# Mutating a nanobody against 2-amino-thiazoline-4-carboxylic acid hydrolase

A single histidine stands out among the helices and glycine-rich loops of this site on the target, 2-amino-thiazoline-4-carboxylic acid hydrolase from Pseudomonadota. The binder is a nanobody. Every structure and every effect on binding here comes from a computer model, and none is measured.

Target sequence: MAASSPAGKDIEVTQQGHDKELPTLTRRRIQAEVIGPIYAEMVAAIGEEKAQAILDAAIRKAAVAEGKHFAALAPGGVTSMADFIKLYDLWTHDGALEIEVLEASDTTFNFDVTRCRYAESYREMGLGQIGHLMSCNRDGTFCQGYDPNIQLDRKQTIMAGAPRCTFRYSYKSEAE

Starting nanobody: EVQLVESGGGLVQAGGSLRLSCVASGISEFSLAHAWYRQPPGNERDWVATIAYDEIEQADSVKGRFTVSRDNAKNTLYLQMNSLEPEDTATYYCWDISGDIWGQGTLVTVSS

Residues are numbered sequentially along each chain, without an antibody numbering scheme. Each mutant alters the best nanobody so far, called the working design, and is compared with it.

## Phe30→Gln

What happens when CDR1 trades an aromatic ring for an amide?

Result: Predicted affinity decreases. Phe30 rests against target Val43 and Glu48, whereas the glutamine mutant has no reliably modelled binding position. A polar amide is probably a poor substitute for the ring beside valine.

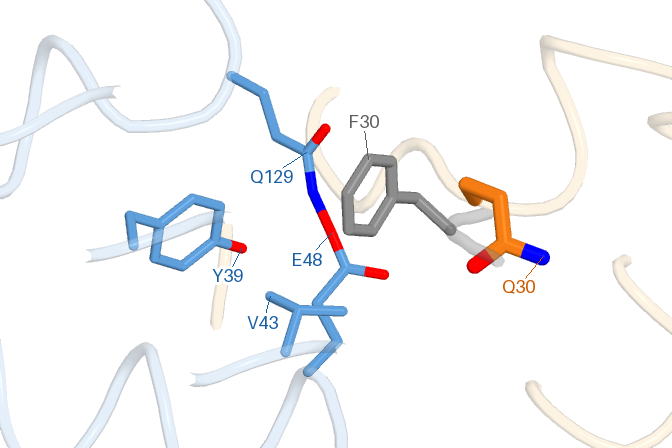
Phe30→Gln near target Tyr39, Val43 and Glu48, with the old side chain gray, the new one orange and target residues blue. Throughout, dashed lines are the polar contacts of just the one model drawn; the description keeps to bonds found in a majority of the models.

## Glu57→Gln

Does removing this CDR2 charge matter?

Result: Predicted affinity increases greatly, and this becomes the working design. Both side chains lie against target Gln156 and hydrogen-bond to Thr157, including its backbone. Glutamine adds packing on target Lys155 and, in this model, gives up a hydrogen bond to His132. These shifts hardly explain so large a gain, but a neutral amide may be cheaper to bury than a carboxylate.

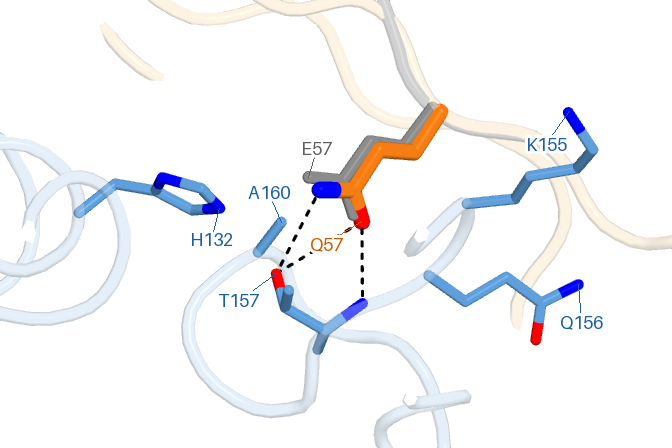
Glu57→Gln with target His132, Lys155, Gln156 and Thr157.

## Tyr53→Lys + Ile97→Tyr

How does the design fare with a charge in CDR2 and another ring in CDR3?

Result: The pair is computed to be unfavorable. Lys53 keeps the tyrosine's contact with target Gln52 but loses Leu133. Tyr97 exchanges target Gly128 for Gln129 and hydrogen-bonds to the backbone of Ala160, while nanobody Ser98 loses its contact with Gln129. Either mutation could be responsible.

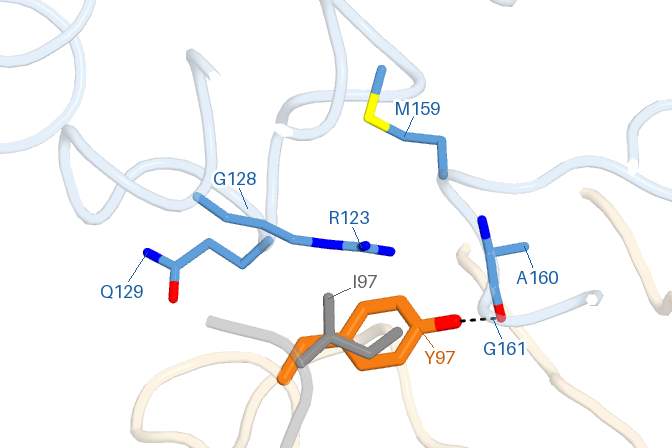
Ile97→Tyr with target Gly128, Gln129 and Ala160.

## Ser98→Phe

What does a large hydrophobic residue do at this CDR3 position?

Result: It is expected to hurt badly. Ser98 sits against target Gln129, but with phenylalanine the model finds no dependable placement for the nanobody. The ring may be too bulky for this target loop.

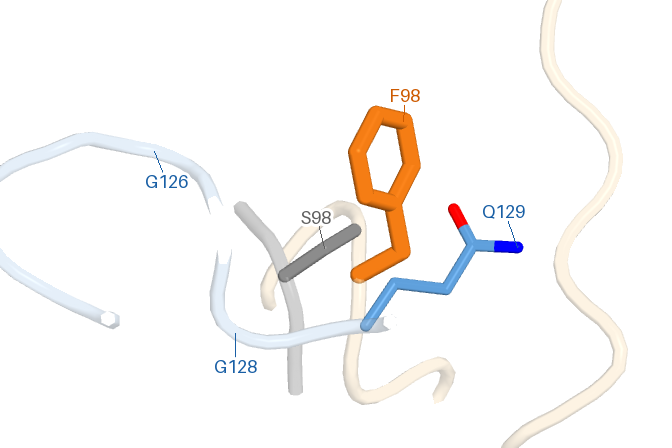
Ser98→Phe with target Gly126, Gly128 and Gln129.

## Thr50→Met + Ser98→His

What follows from enlarging a small hydroxyl-bearing residue in both CDR2 and CDR3?

Result: Predicted affinity decreases sharply. Thr50 lies against target Ala160 and hydrogen-bonds to its backbone, and Ser98 touches target Gln129. The mutant's binding position is uncertain. Methionine lacks the hydroxyl and histidine adds a ring, but their effects cannot be separated.

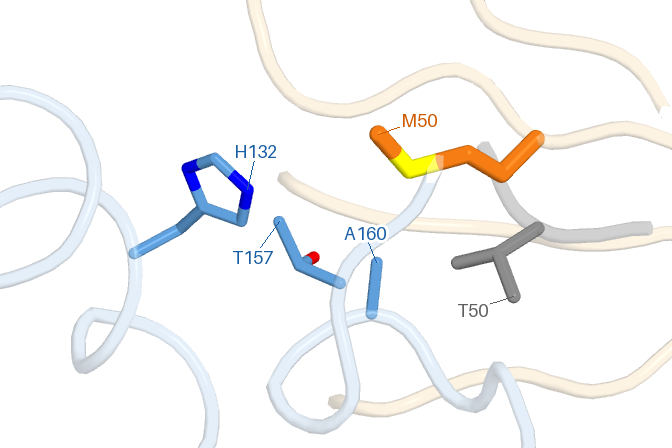
Thr50→Met with target His132, Thr157 and Ala160.

## Ser31→Thr + Ser98→Asn

What if two serines become slightly larger polar residues?

Result: The change is computed to be favorable, and both mutations enter the working design. Asn98 retains contact with target Gln129, adds packing on Gly126, and hydrogen-bonds to the backbone of Gly126, Leu127 and Gly128. Nanobody Ile97 loses its contact with Gly128.

Position 31 stays peripheral, brushing target Glu48 instead of Gln129. An amide matching the exposed loop backbone is the likelier source of the gain, though neither mutation is tested alone.

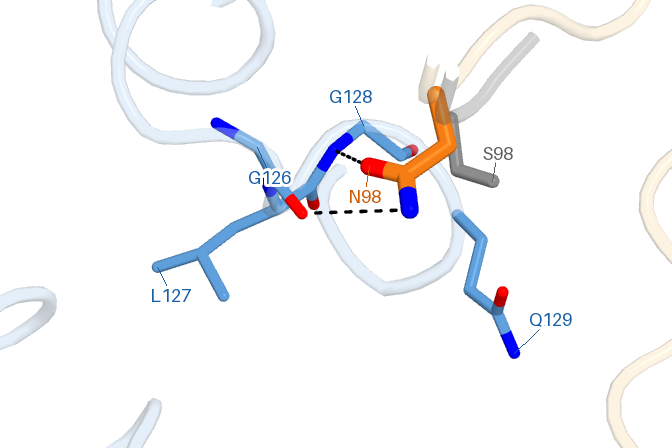
Ser98→Asn with target Gly126, Leu127, Gly128 and Gln129.

## Tyr53→Phe + Gln57→Glu

How does CDR2 respond to losing a hydroxyl and regaining a charge?

Result: The combination is expected to hurt considerably. Phe53 keeps target Gln52 and Leu133 but loses Asp56. In the current working design, Gln57 hydrogen-bonds to target His132 as well as Thr157. Glu57 preserves those bonds, but loses Lys155 and gains packing on Ala160.

Nanobody Gln58 also loses its backbone hydrogen bond to target Gln156, and nanobody Trp95 leaves Arg123. The outcome agrees with the earlier preference for glutamine, without isolating it.

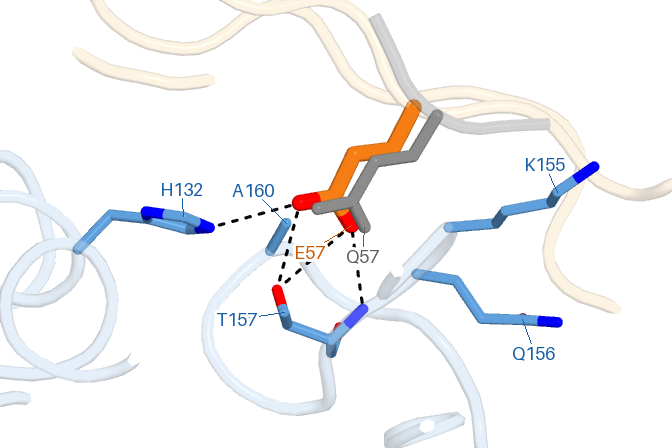
Gln57→Glu with target His132, Lys155, Thr157 and Ala160.

## Tyr53→Phe

What is the effect of removing that hydroxyl alone?

Result: Predicted affinity decreases steeply. The ring stays on target Gln52 but shifts from Asp56 and Leu133 to Glu49 and Ala53. Nanobody Gln57 loses target Lys155, and the Gln58 backbone bond to target Gln156 disappears. The hydroxyl may help position CDR2, although no hydrogen bond from it is modelled.

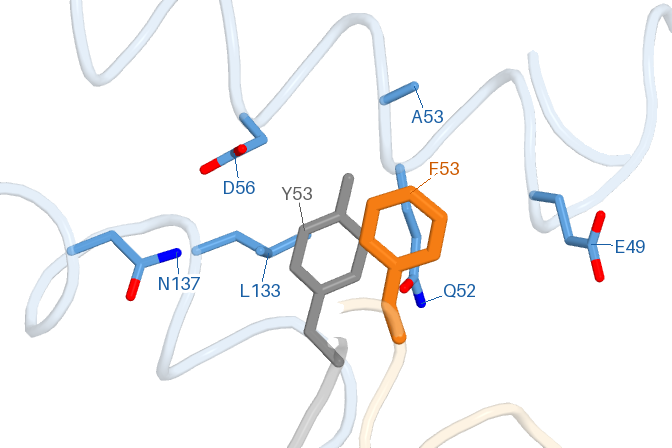
Tyr53→Phe with target Glu49, Gln52, Ala53, Asp56 and Leu133.

## Tyr53→Phe + Gln57→Arg

What happens when Phe53 is paired with a positive charge at 57?

Result: This is computed to be strongly unfavorable. No trustworthy complex emerges to compare with the contacts of Tyr53 and Gln57. Arginine might be repelled by target Lys155, but Phe53 is already costly by itself, so arginine's share is unknown.

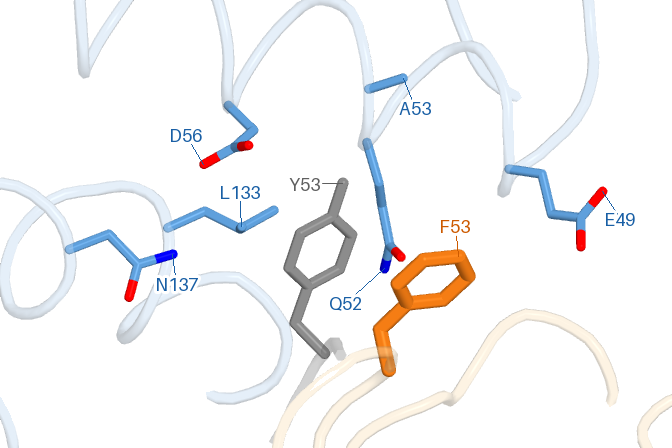
Tyr53→Phe near target Gln52, Asp56 and Leu133, with the mutant laid onto the earlier design's pose.

## Leaving position 53 as it is: His34→Ile + Gln57→Glu

What does a hydrophobic CDR1 substitution do alongside glutamate at 57?

Result: Predicted affinity decreases markedly. His34 contacts target Gln129 in the working design, while the mutant cannot be placed with any certainty. Isoleucine may suit that polar neighbor poorly, but the restored charge beside target His132 and Thr157 could account for the loss.

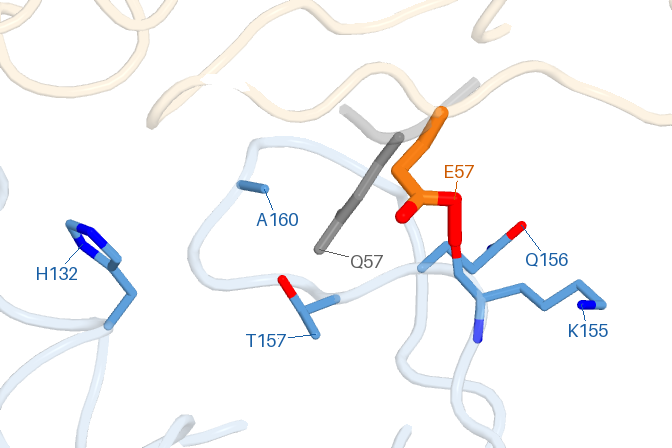
Gln57→Glu with target His132, Lys155, Gln156 and Thr157.

## Trp95→Lys

How does a flexible cation compare with tryptophan in CDR3?

Result: The swap is expected to hurt severely. Trp95 lies against target Arg123 and Gly161, and the lysine mutant yields no convincing binding position. A broad aromatic face suits arginine and flat backbone, whereas lysine removes that face and probably brings like charges together.

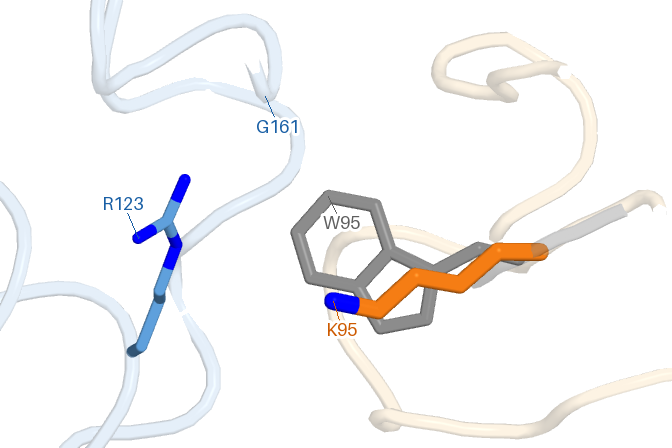
Trp95→Lys with target Arg123 and Gly161.

## Trp95→Thr + Asn98→Ser

What if both CDR3 side chains shrink?

Result: The pair is computed to be highly unfavorable. Thr95 makes no lasting target contact, and Ser98 only grazes target Arg123 and Gln129, without asparagine's backbone bonds. Nanobody Phe30 also loses target Tyr39. New hydrogen bonds from nanobody Asp60 to target Gln156 and nanobody Asp96 to target Gln129 apparently cannot compensate.

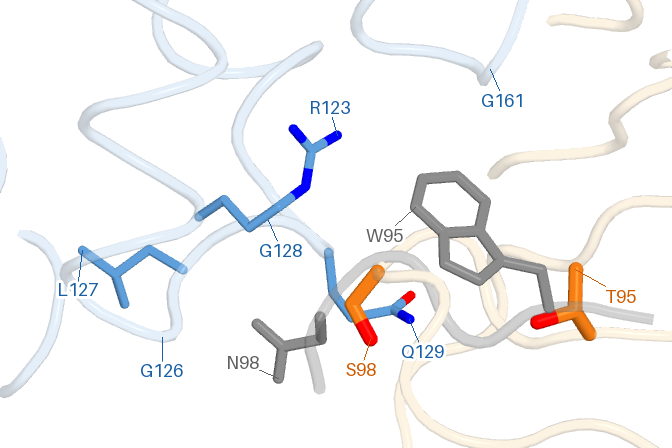
Trp95→Thr + Asn98→Ser with target Arg123, Gly126, Gly128, Gln129 and Gly161.

## Phe30→Leu + Trp95→Tyr

How do conservative replacements of two aromatic residues perform?

Result: Predicted affinity decreases. Phe30 contacts target Tyr39 and Val43, and Trp95 contacts Arg123 and Gly161, but neither replacement holds a persistent contact. Nanobody Asn98 also loses its bonds to target Gly126 and Leu127, while nanobody Asp60 gains one to Gln156. Size and shape seem to matter beyond general chemistry, though the blame cannot be divided.

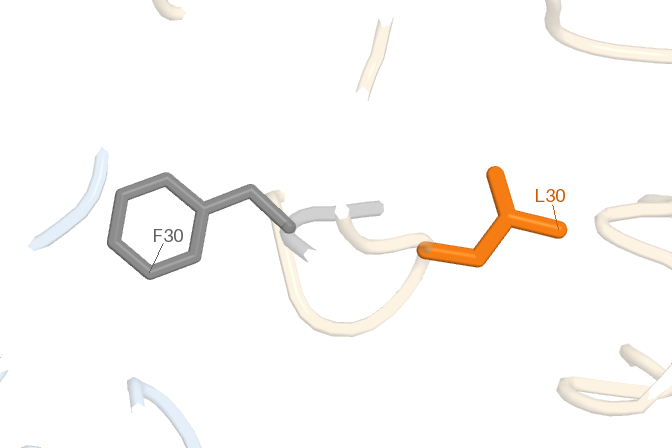
Phe30→Leu, with the old binder laid onto the new pose and no target residue close enough to draw.

## Tyr53→Arg

What does a long, positive side chain do near target Asp56?

Result: It is expected to hurt. Arg53 forms a salt bridge with Asp56 and keeps target Gln52, but loses Leu133. Nanobody Ile97 regains target Gly128. Together with the lysine and phenylalanine mutants, this suggests that the position needs both a ring and a polar tip.

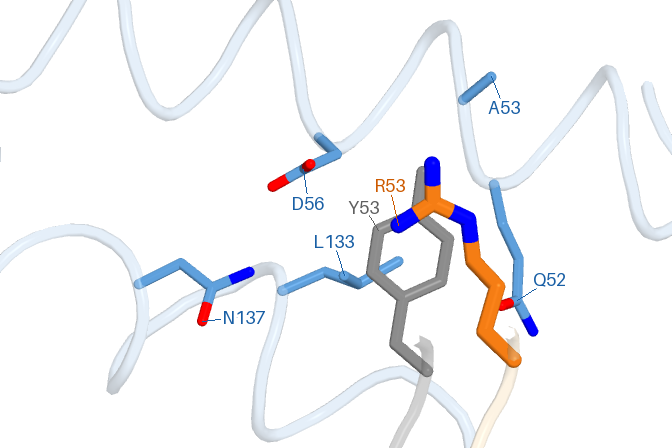
Tyr53→Arg with target Gln52, Asp56 and Leu133.

## Thr50→Ile + Glu55→Asp

What comes of replacing a hydroxyl with hydrocarbon and shortening an acid in CDR2?

Result: Predicted affinity decreases greatly, and the mutant's placement is unresolved. Glu55 only skims target His132 and Arg154, whereas Thr50 hydrogen-bonds to the Ala160 backbone. Isoleucine, like methionine, cannot make that side-chain bond, so it is the likelier cause, though neither replacement is tested alone.

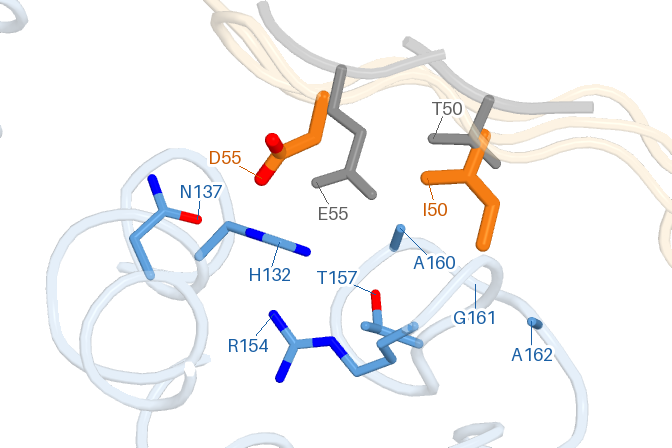
Thr50→Ile + Glu55→Asp near target His132, Arg154 and Ala160, with the mutant laid onto the earlier design's pose.

## The final design

The best design carries Ser31→Thr + Glu57→Gln + Ser98→Asn. Its predicted affinity is far higher than that of the starting nanobody, and its interface is modelled with confidence.

Final nanobody: EVQLVESGGGLVQAGGSLRLSCVASGISEFTLAHAWYRQPPGNERDWVATIAYDEIQQADSVKGRFTVSRDNAKNTLYLQMNSLEPEDTATYYCWDINGDIWGQGTLVTVSS

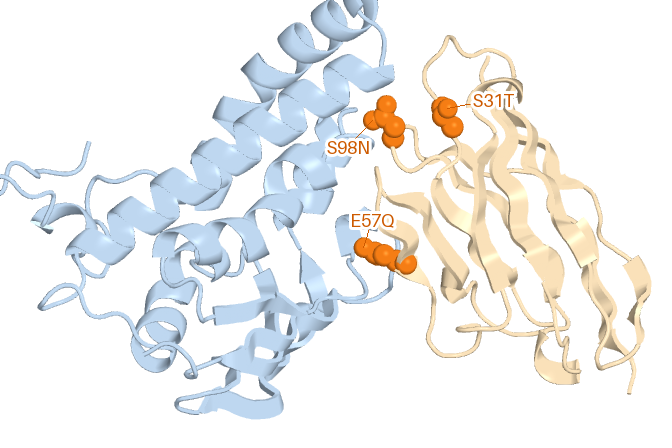
The whole final complex, with the target pale blue, the nanobody pale orange and side chains that differ from the start as orange spheres.

## What this target wants

The predictions favor compact, neutral polar side chains along the target's loops. Nanobody Gln57 pairs with target Thr157 and His132, Asn98 with the backbone from Gly126 to Gly128, and Thr50 with the Ala160 backbone. Gln57 has the clearest support, since the other two rest partly or wholly on paired mutations.

They also favor particular aromatics: nanobody Phe30 against target Tyr39 and Val43, Tyr53 against Gln52, Asp56 and Leu133, and Trp95 against Arg123 and Gly161. Framework Tyr37 and Trp47 cover the target loop around Gly161, but are never varied.

The models argue against glutamate at 57, a bulky ring at 98, replacing those CDR aromatics and, more tentatively, losing the hydroxyl at 50. A new salt bridge or hydrogen bond is not enough to raise predicted affinity in the mutants that give up aromatic packing.